User: What surface of this bacterial histidine kinase does the nanobody cover?

Target: MSAKVILYVEDNEFNRKIVRDLLKRTKYELIEAHDGEAGVATAIEKKPDLILMDIQLPKISGMEAMRRIRSEESMAETPIIAITSFALSGDDVKAKEAGATAYLAKPYSPFDLLKAIRSLLPEA

Starting nanobody: QVQLQESGGGLVQPGGSLRLSCAASGFTFKSISSSWVRQAPGEGREWVSSIYRRSGVIWYADSVKGRFTIARDNVKNTLYLLMDSLKSDDTAVYYCAKQVLLPDGTVEWYWGQGTQVTVSS

Structure prediction before any mutation:
Amino acid sequence: MSAKVILYVEDNEFNRKIVRDLLKRTKYELIEAHDGEAGVATAIEKKPDLILMDIQLPKISGMEAMRRIRSEESMAETPIIAITSFALSGDDVKAKEAGATAYLAKPYSPFDLLKAIRSLLPEA
Amino acid sequence: QVQLQESGGGLVQPGGSLRLSCAASGFTFKSISSSWVRQAPGEGREWVSSIYRRSGVIWYADSVKGRFTIARDNVKNTLYLLMDSLKSDDTAVYYCAKQVLLPDGTVEWYWGQGTQVTVSS
Repeated sequence: MSAKVILYVEDNEFNRKIVRDLLKRTKYELIEAHDGEAGVATAIEKKPDLILMDIQLPKISGMEAMRRIRSEESMAETPIIAITSFALSGDDVKAKEAGATAYLAKPYSPFDLLKAIRSLLPEA
Repeated sequence: QVQLQESGGGLVQPGGSLRLSCAASGFTFKSISSSWVRQAPGEGREWVSSIYRRSGVIWYADSVKGRFTIARDNVKNTLYLLMDSLKSDDTAVYYCAKQVLLPDGTVEWYWGQGTQVTVSS
């Protein structure tokens, strides 16, 4: 496998376009899911190299999606960056307990997102 | 019995260094990750660093990047936290935490008793 695959789980089309545009200048391949249930199914089927998980999702939350993904042995160590829309007290702790590798609060700089991705999944 | 035991805490002056250790025993399940988590007086828990068992991926909280180093010895089944350039706001109880995938697919967290680190002049 020459290209690294990133799954982005996000229900908002505008937010997906922002990340799509950010990654088009990279060697990463992007796949997308639009809700928590689709995110889990796609993660298990496609086995991406890194997951960007929005916490607030339709169907099941990103927290529950991460728990389900982590219960799959083949996905137990796949990097997951949790992205939260609100800086509620303890969101970082909850995300880590649910299985996040790292977390990023909205609003975030597109370049900070890319830096976080590269630190967990080098392009090379 | 699954057990995690931290050691190496103590009193140190600002700018000083400490090495924390966490000895693990009784684990027969698949380890996913090992972490250091701290709790300062009157505050919630803060994840400090994690290392993943198979991949070796390492994560650090921004508050400790460049000053702390997580390491492990898989032969001794021991996790380390090397703490340099300590500051007063590093004062906390430091816990070792281990994430495990059980045979039934359940992910569980196991925690040690903690070791006190106090940074004061």

Advisor: It covers a patch of helices and loops, with the target's acidic E73 and E77 on one side and its V93, K96, E97 and T101 on the other. The binder's CDR1 and CDR2 meet the acidic loop, while its W47, W59 and W109 lie against the other side. Numbering is sequential along each chain, without an antibody scheme. All structures and outcomes here are computed, not measured.

User: What does V57L do in the binder's CDR2?

Advisor: V57L is expected to help. Valine only grazes target T101 and L120, whereas leucine packs against target P79 and L120, probably because its longer side chain reaches this nonpolar pair. The mutant becomes the baseline, the best design so far, on which further substitutions are made and judged.

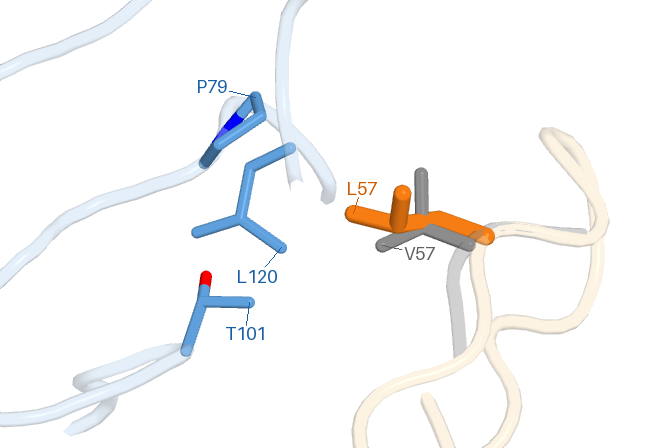
V57L beside target P79, T101 and L120, with the old side chain gray, the new one orange and target residues blue. Dashes in these pictures mark polar contacts in a single prediction; the text follows the consensus of the predictions, so the two can differ.

User: And W109Y in CDR3?

Advisor: W109Y falls far behind in the prediction. Tryptophan rests on target E97 and hydrogen-bonds to its backbone, while the mutant has no reliable placement. Tyrosine is also aromatic, but may position its hydrogen-bond donor poorly. W109 stays.

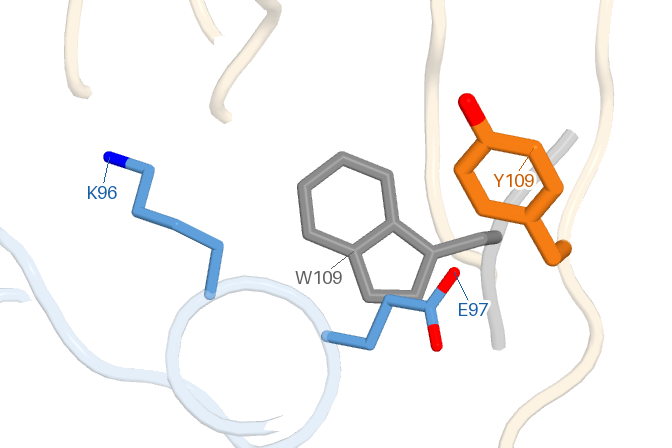
W109Y overlaid on the baseline pose, with target K96 and E97.

User: What about G105H, in the same loop?

Advisor: With G105H, predicted affinity falls sharply, so glycine is kept. It just brushes target S71, and histidine leaves the binding arrangement uncertain. The ring might crowd the target or alter the loop's shape.

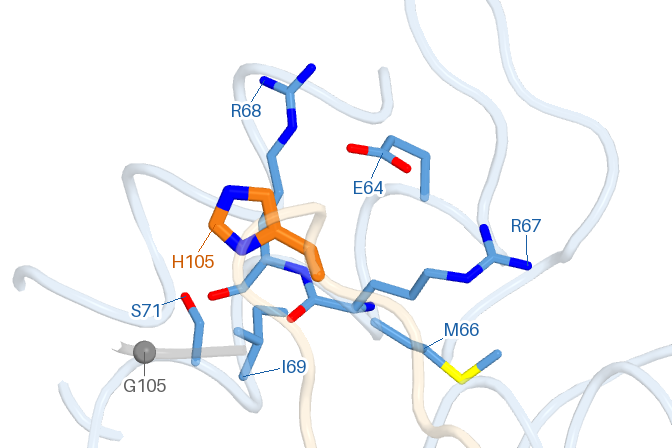
G105H on the baseline pose, near target R67, R68 and S71.

User: How does R54F/W109R fare?

Advisor: R54F/W109R underperforms badly in silico and is set aside. In the baseline, binder R54 forms a salt bridge with target E73 and contacts E77, while binder W109 holds target E97. The mutant cannot be placed with confidence. Losing either the charge at 54 or the ring at 109 could be responsible.

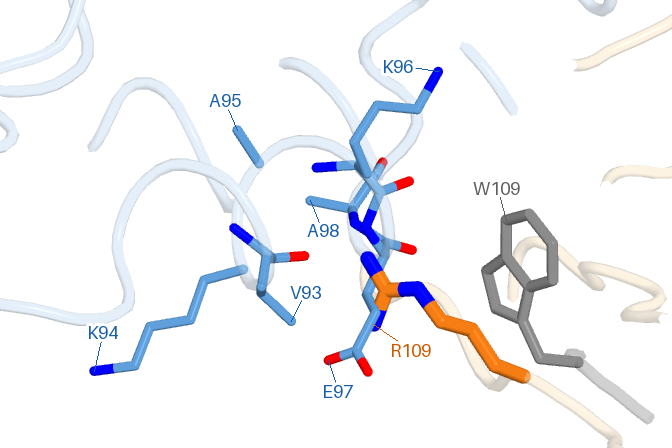
W109R superimposed on the baseline pose, with target V93, K96 and E97.

User: What happens with K30R/S31I in CDR1?

Advisor: K30R/S31I makes the modelled interaction much stronger, and both substitutions carry forward. Neither old residue has a steady contact in the baseline, although K30 pairs with target E73 in the starting design. R30 forms salt bridges with both target E73 and E77, and I31 skims E77. Hydrogen bonds also appear from binder Y52 to target T101 and from the binder's G105 backbone to target S71. Arginine's broad charged group plausibly suits two neighboring carboxylates, though neither substitution is tested alone.

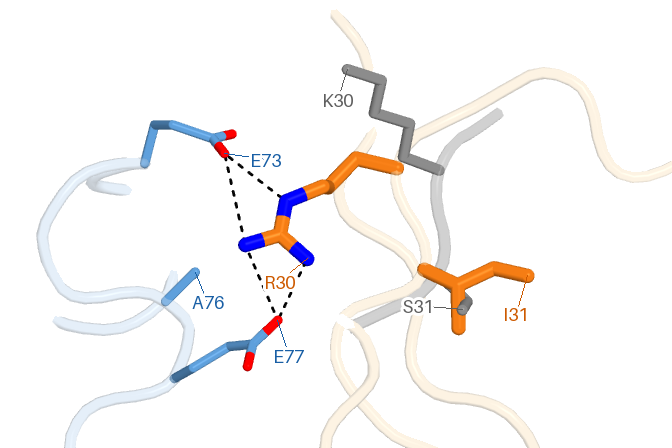
K30R/S31I with target E73, A76 and E77.

User: And S50E/S55W/W109S?

Advisor: S50E/S55W/W109S is expected to hurt severely and is dropped. Baseline S50 lightly touches target K96, S55 hydrogen-bonds to target E77, and W109 lies on target E97. No dependable pose emerges for the mutant. Replacing a small hydrogen-bonding group with a bulky ring could be costly, as could removing the ring at 109.

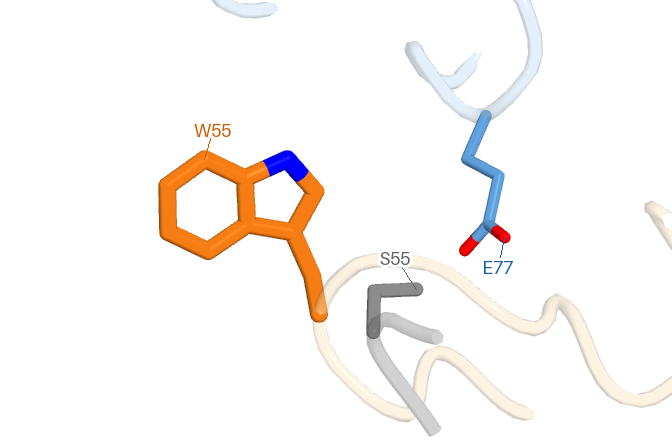
S55W laid onto the baseline pose beside target E77.

User: What does I32K do?

Advisor: I32K lowers predicted affinity steeply. Isoleucine packs against target A76, and with lysine the complex is no longer confidently modelled. Despite the acidic residues nearby, this position faces a methyl group, which probably suits a compact nonpolar side chain. I32 remains.

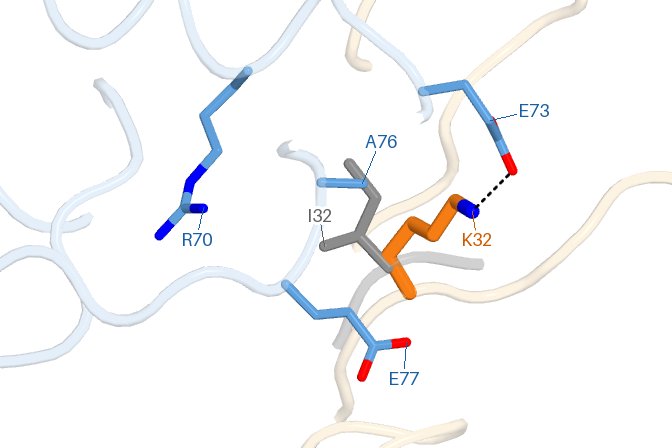
I32K among target R70, E73, A76 and E77.

User: How about G105Y?

Advisor: G105Y comes out behind in the prediction and is not kept. Glycine's backbone hydrogen bond to target S71 gives way to a glancing contact, although binder S50 gains a hydrogen bond to target K96. A ring again seems to fit poorly here, but size alone cannot explain why the smaller histidine costs more against its own baseline.

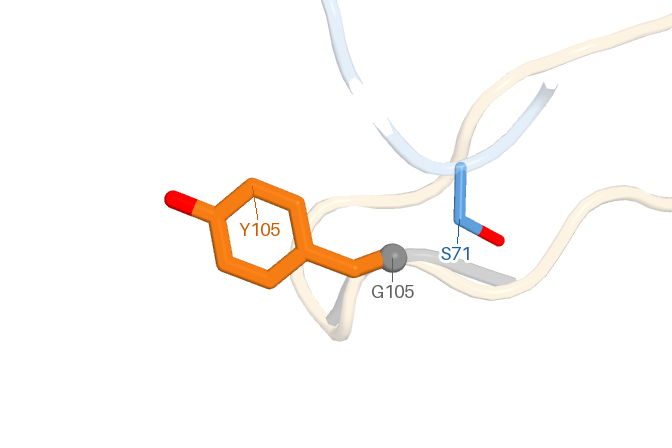
G105Y next to target S71.

User: What comes of S55G/L57I?

Advisor: The modelled interaction gets much weaker with S55G/L57I, leaving the baseline unchanged. Glycine removes the hydroxyl that bonds to target E77, and isoleucine reshapes the side chain lying on target P79 and L120. The mutant has no trustworthy pose, and this pair alone cannot separate the two effects.

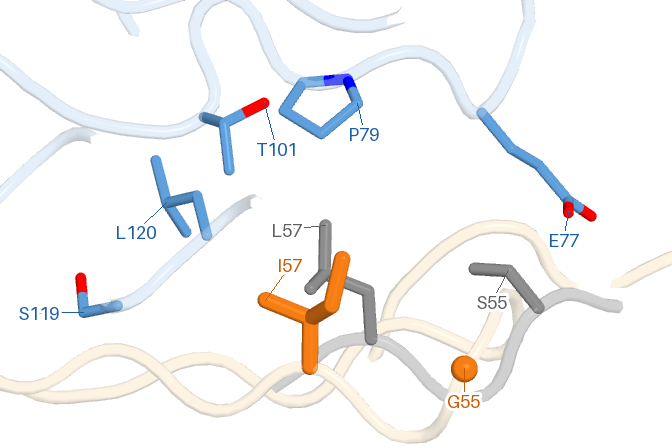
S55G/L57I with target E77, P79 and L120.

User: And R53N/W59G, also in CDR2?

Advisor: R53N/W59G trails far behind in the prediction and is discarded. R53 hardly meets target E77, but W59 spreads across target K96, T101, A102, Y103 and L120. The mutant's placement is unresolved. Losing that broad aromatic surface is the likelier cause, though it is not isolated.

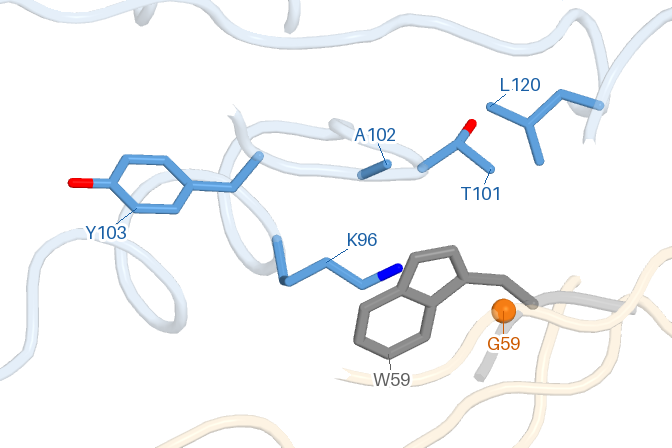
W59G with target K96, T101, A102, Y103 and L120.

User: What is the effect of Y52H?

Advisor: Y52H is expected to hurt greatly, so tyrosine stays. Y52 packs against target E77 and T101 and hydrogen-bonds to T101, whereas histidine yields no convincing pose. Its shorter, more polar side chain may be unable to do both jobs.

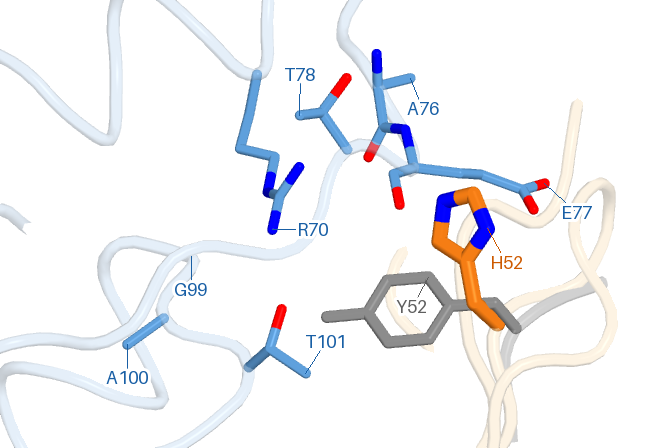
Y52H overlaid on the baseline pose, near target A76, E77 and T101.

User: How does R53S/Q99M/L101R compare?

Advisor: R53S/Q99M/L101R outperforms the baseline in silico and replaces it. Binder R101 keeps leucine's packing against target S71 and E73, adding a salt bridge to E73 and a hydrogen bond to the S71 backbone. Binder M99 settles onto target G99, which glutamine only grazes. Position 53 stays marginal, and binder G105 loses its bond to target S71. Better charge pairing and closer packing may both contribute, but the gain belongs to the trio.

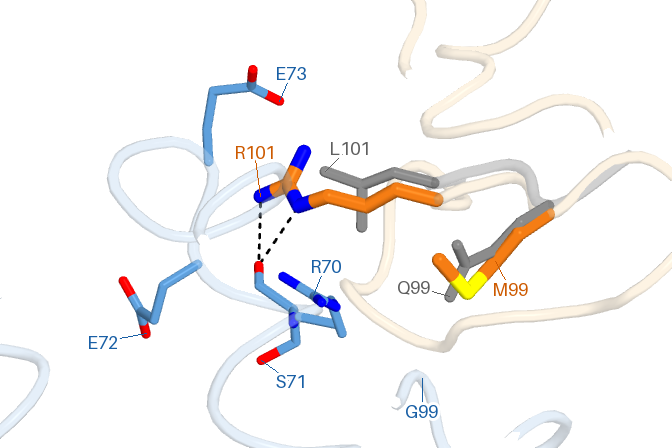
Q99M/L101R with target R70, S71, E73 and G99.

User: What about R30S/I32Y?

Advisor: Predicted affinity falls a long way with R30S/I32Y, and neither substitution is kept. Serine gives up arginine's salt bridges to target E73 and E77, while tyrosine still packs against target A76. Binder W59 also loses target T101 and L120, and binder M99 loses target G99. The missing charge, the larger ring or both may shift the binder.

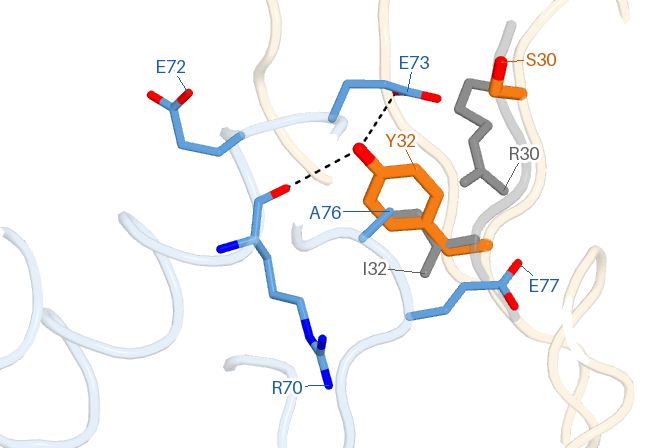
R30S/I32Y beside target E73, A76 and E77.

User: And S55R/M99R?

Advisor: S55R/M99R underperforms by a wide margin in silico, so the baseline stands. R55 keeps the backbone hydrogen bond to target E77 but lacks serine's side-chain bond. Binder R99 lies against target R70, where like charges probably repel. Binder S50 and R101 gain hydrogen bonds, but W59, R101 and V107 each lose some packing.

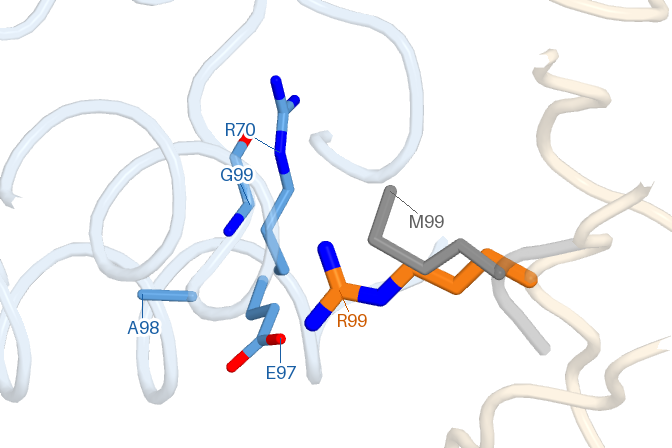
M99R near target R70, E97, A98 and G99.

User: What does G105S do?

Advisor: G105S leaves predicted affinity about the same, and glycine is retained. Both residues merely brush target S71. Packing of binder W47 on target E97 and binder R101 on target E73 drops out with little apparent cost. A small side chain seems tolerable here.

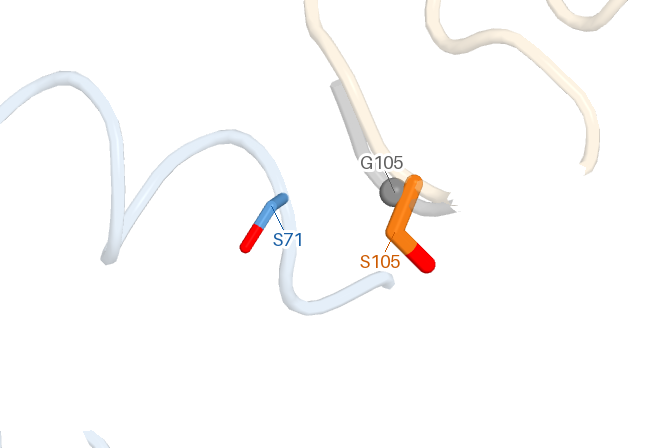
G105S beside target S71.

User: What about L57I alone?

Advisor: L57I comes out roughly level in the prediction, so leucine stays. Isoleucine holds target P79 but loses L120, and binder W47 loses its packing on target E97. This points to S55G as the likelier problem in S55G/L57I, although the baselines differ.

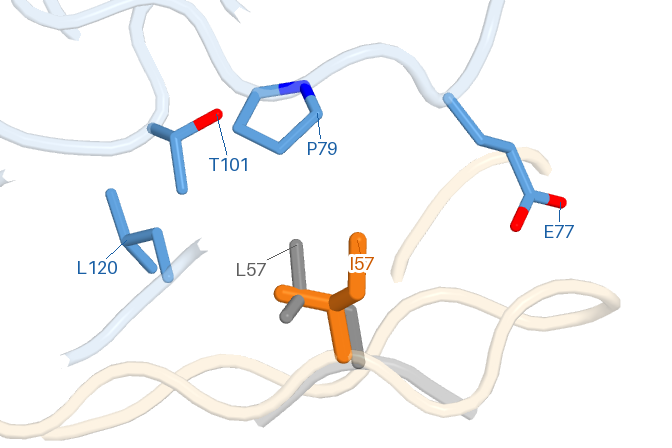
L57I with target E77, P79, T101 and L120.

User: How does L57Y/M99T/W109H fare?

Advisor: L57Y/M99T/W109H greatly weakens the modelled interaction and is not adopted. Y57 keeps target L120 but loses P79, and binder T99 leaves target G99, only skimming K96. H109 preserves tryptophan's contacts with target E97. New framework contacts with target S89, D92 and V93 accompany losses at binder R30, W47 and Y52, suggesting that the binder shifts. No single substitution can take the blame.

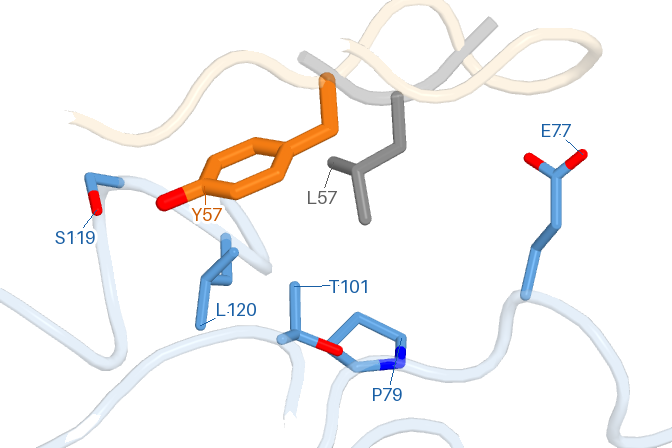
L57Y near target P79, T101 and L120.

User: And I31P/I32D/G105N?

Advisor: I31P/I32D/G105N comes out far behind in the prediction and is dropped. The baseline's I32 packs against target A76, with I31 and G105 making only light contact, while the mutant has no reliable pose. Proline may distort CDR1, and aspartate brings negative charge toward an acidic loop. Asparagine's share is unknown.

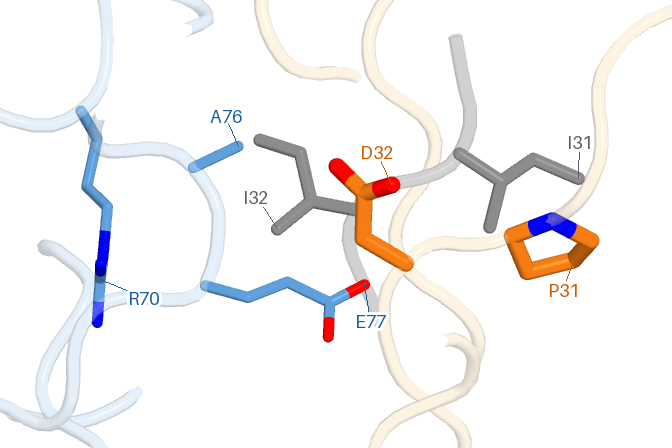
I31P/I32D with target R70, A76 and E77.

User: Which design ranks highest, and what does this target want from a binder?

Advisor: The best carries K30R/S31I/R53S/V57L/Q99M/L101R. It comes out far ahead of the start in the prediction, with a confidently modelled interface.

Its sequence: QVQLQESGGGLVQPGGSLRLSCAASGFTFRIISSSWVRQAPGEGREWVSSIYSRSGLIWYADSVKGRFTIARDNVKNTLYLLMDSLKSDDTAVYYCAKMVRLPDGTVEWYWGQGTQVTVSS

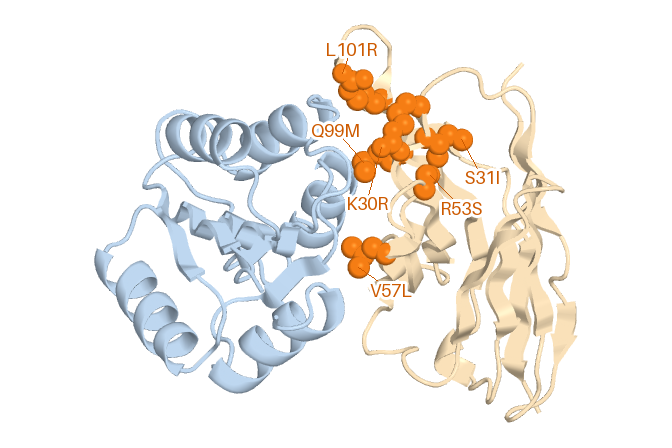
The final complex, with the target pale blue, the binder pale orange and side chains that differ from the start as orange spheres.

The predictions favor arginines at binder positions 30, 54 and 101, facing the target's acidic E73/E77 loop. They also favor binder S55 hydrogen-bonding to target E77, and binder Y52 spanning target E77 and T101.

Nonpolar packing carries much of the rest: isoleucine at 32 on target A76, leucine or isoleucine at 57 on target P79, and methionine at 99 on target G99. Binder W47, W59 and W109 cover the surface around target K96 and E97, and binder position 105 does best with glycine or serine.

The predictions argue against lysine at 32, histidine at 52, rings at 105 and tyrosine at 109. Less certainly, because the evidence comes from combined substitutions, they also disfavor replacing binder S55 or W59, or putting a positive charge at binder position 99 beside target R70.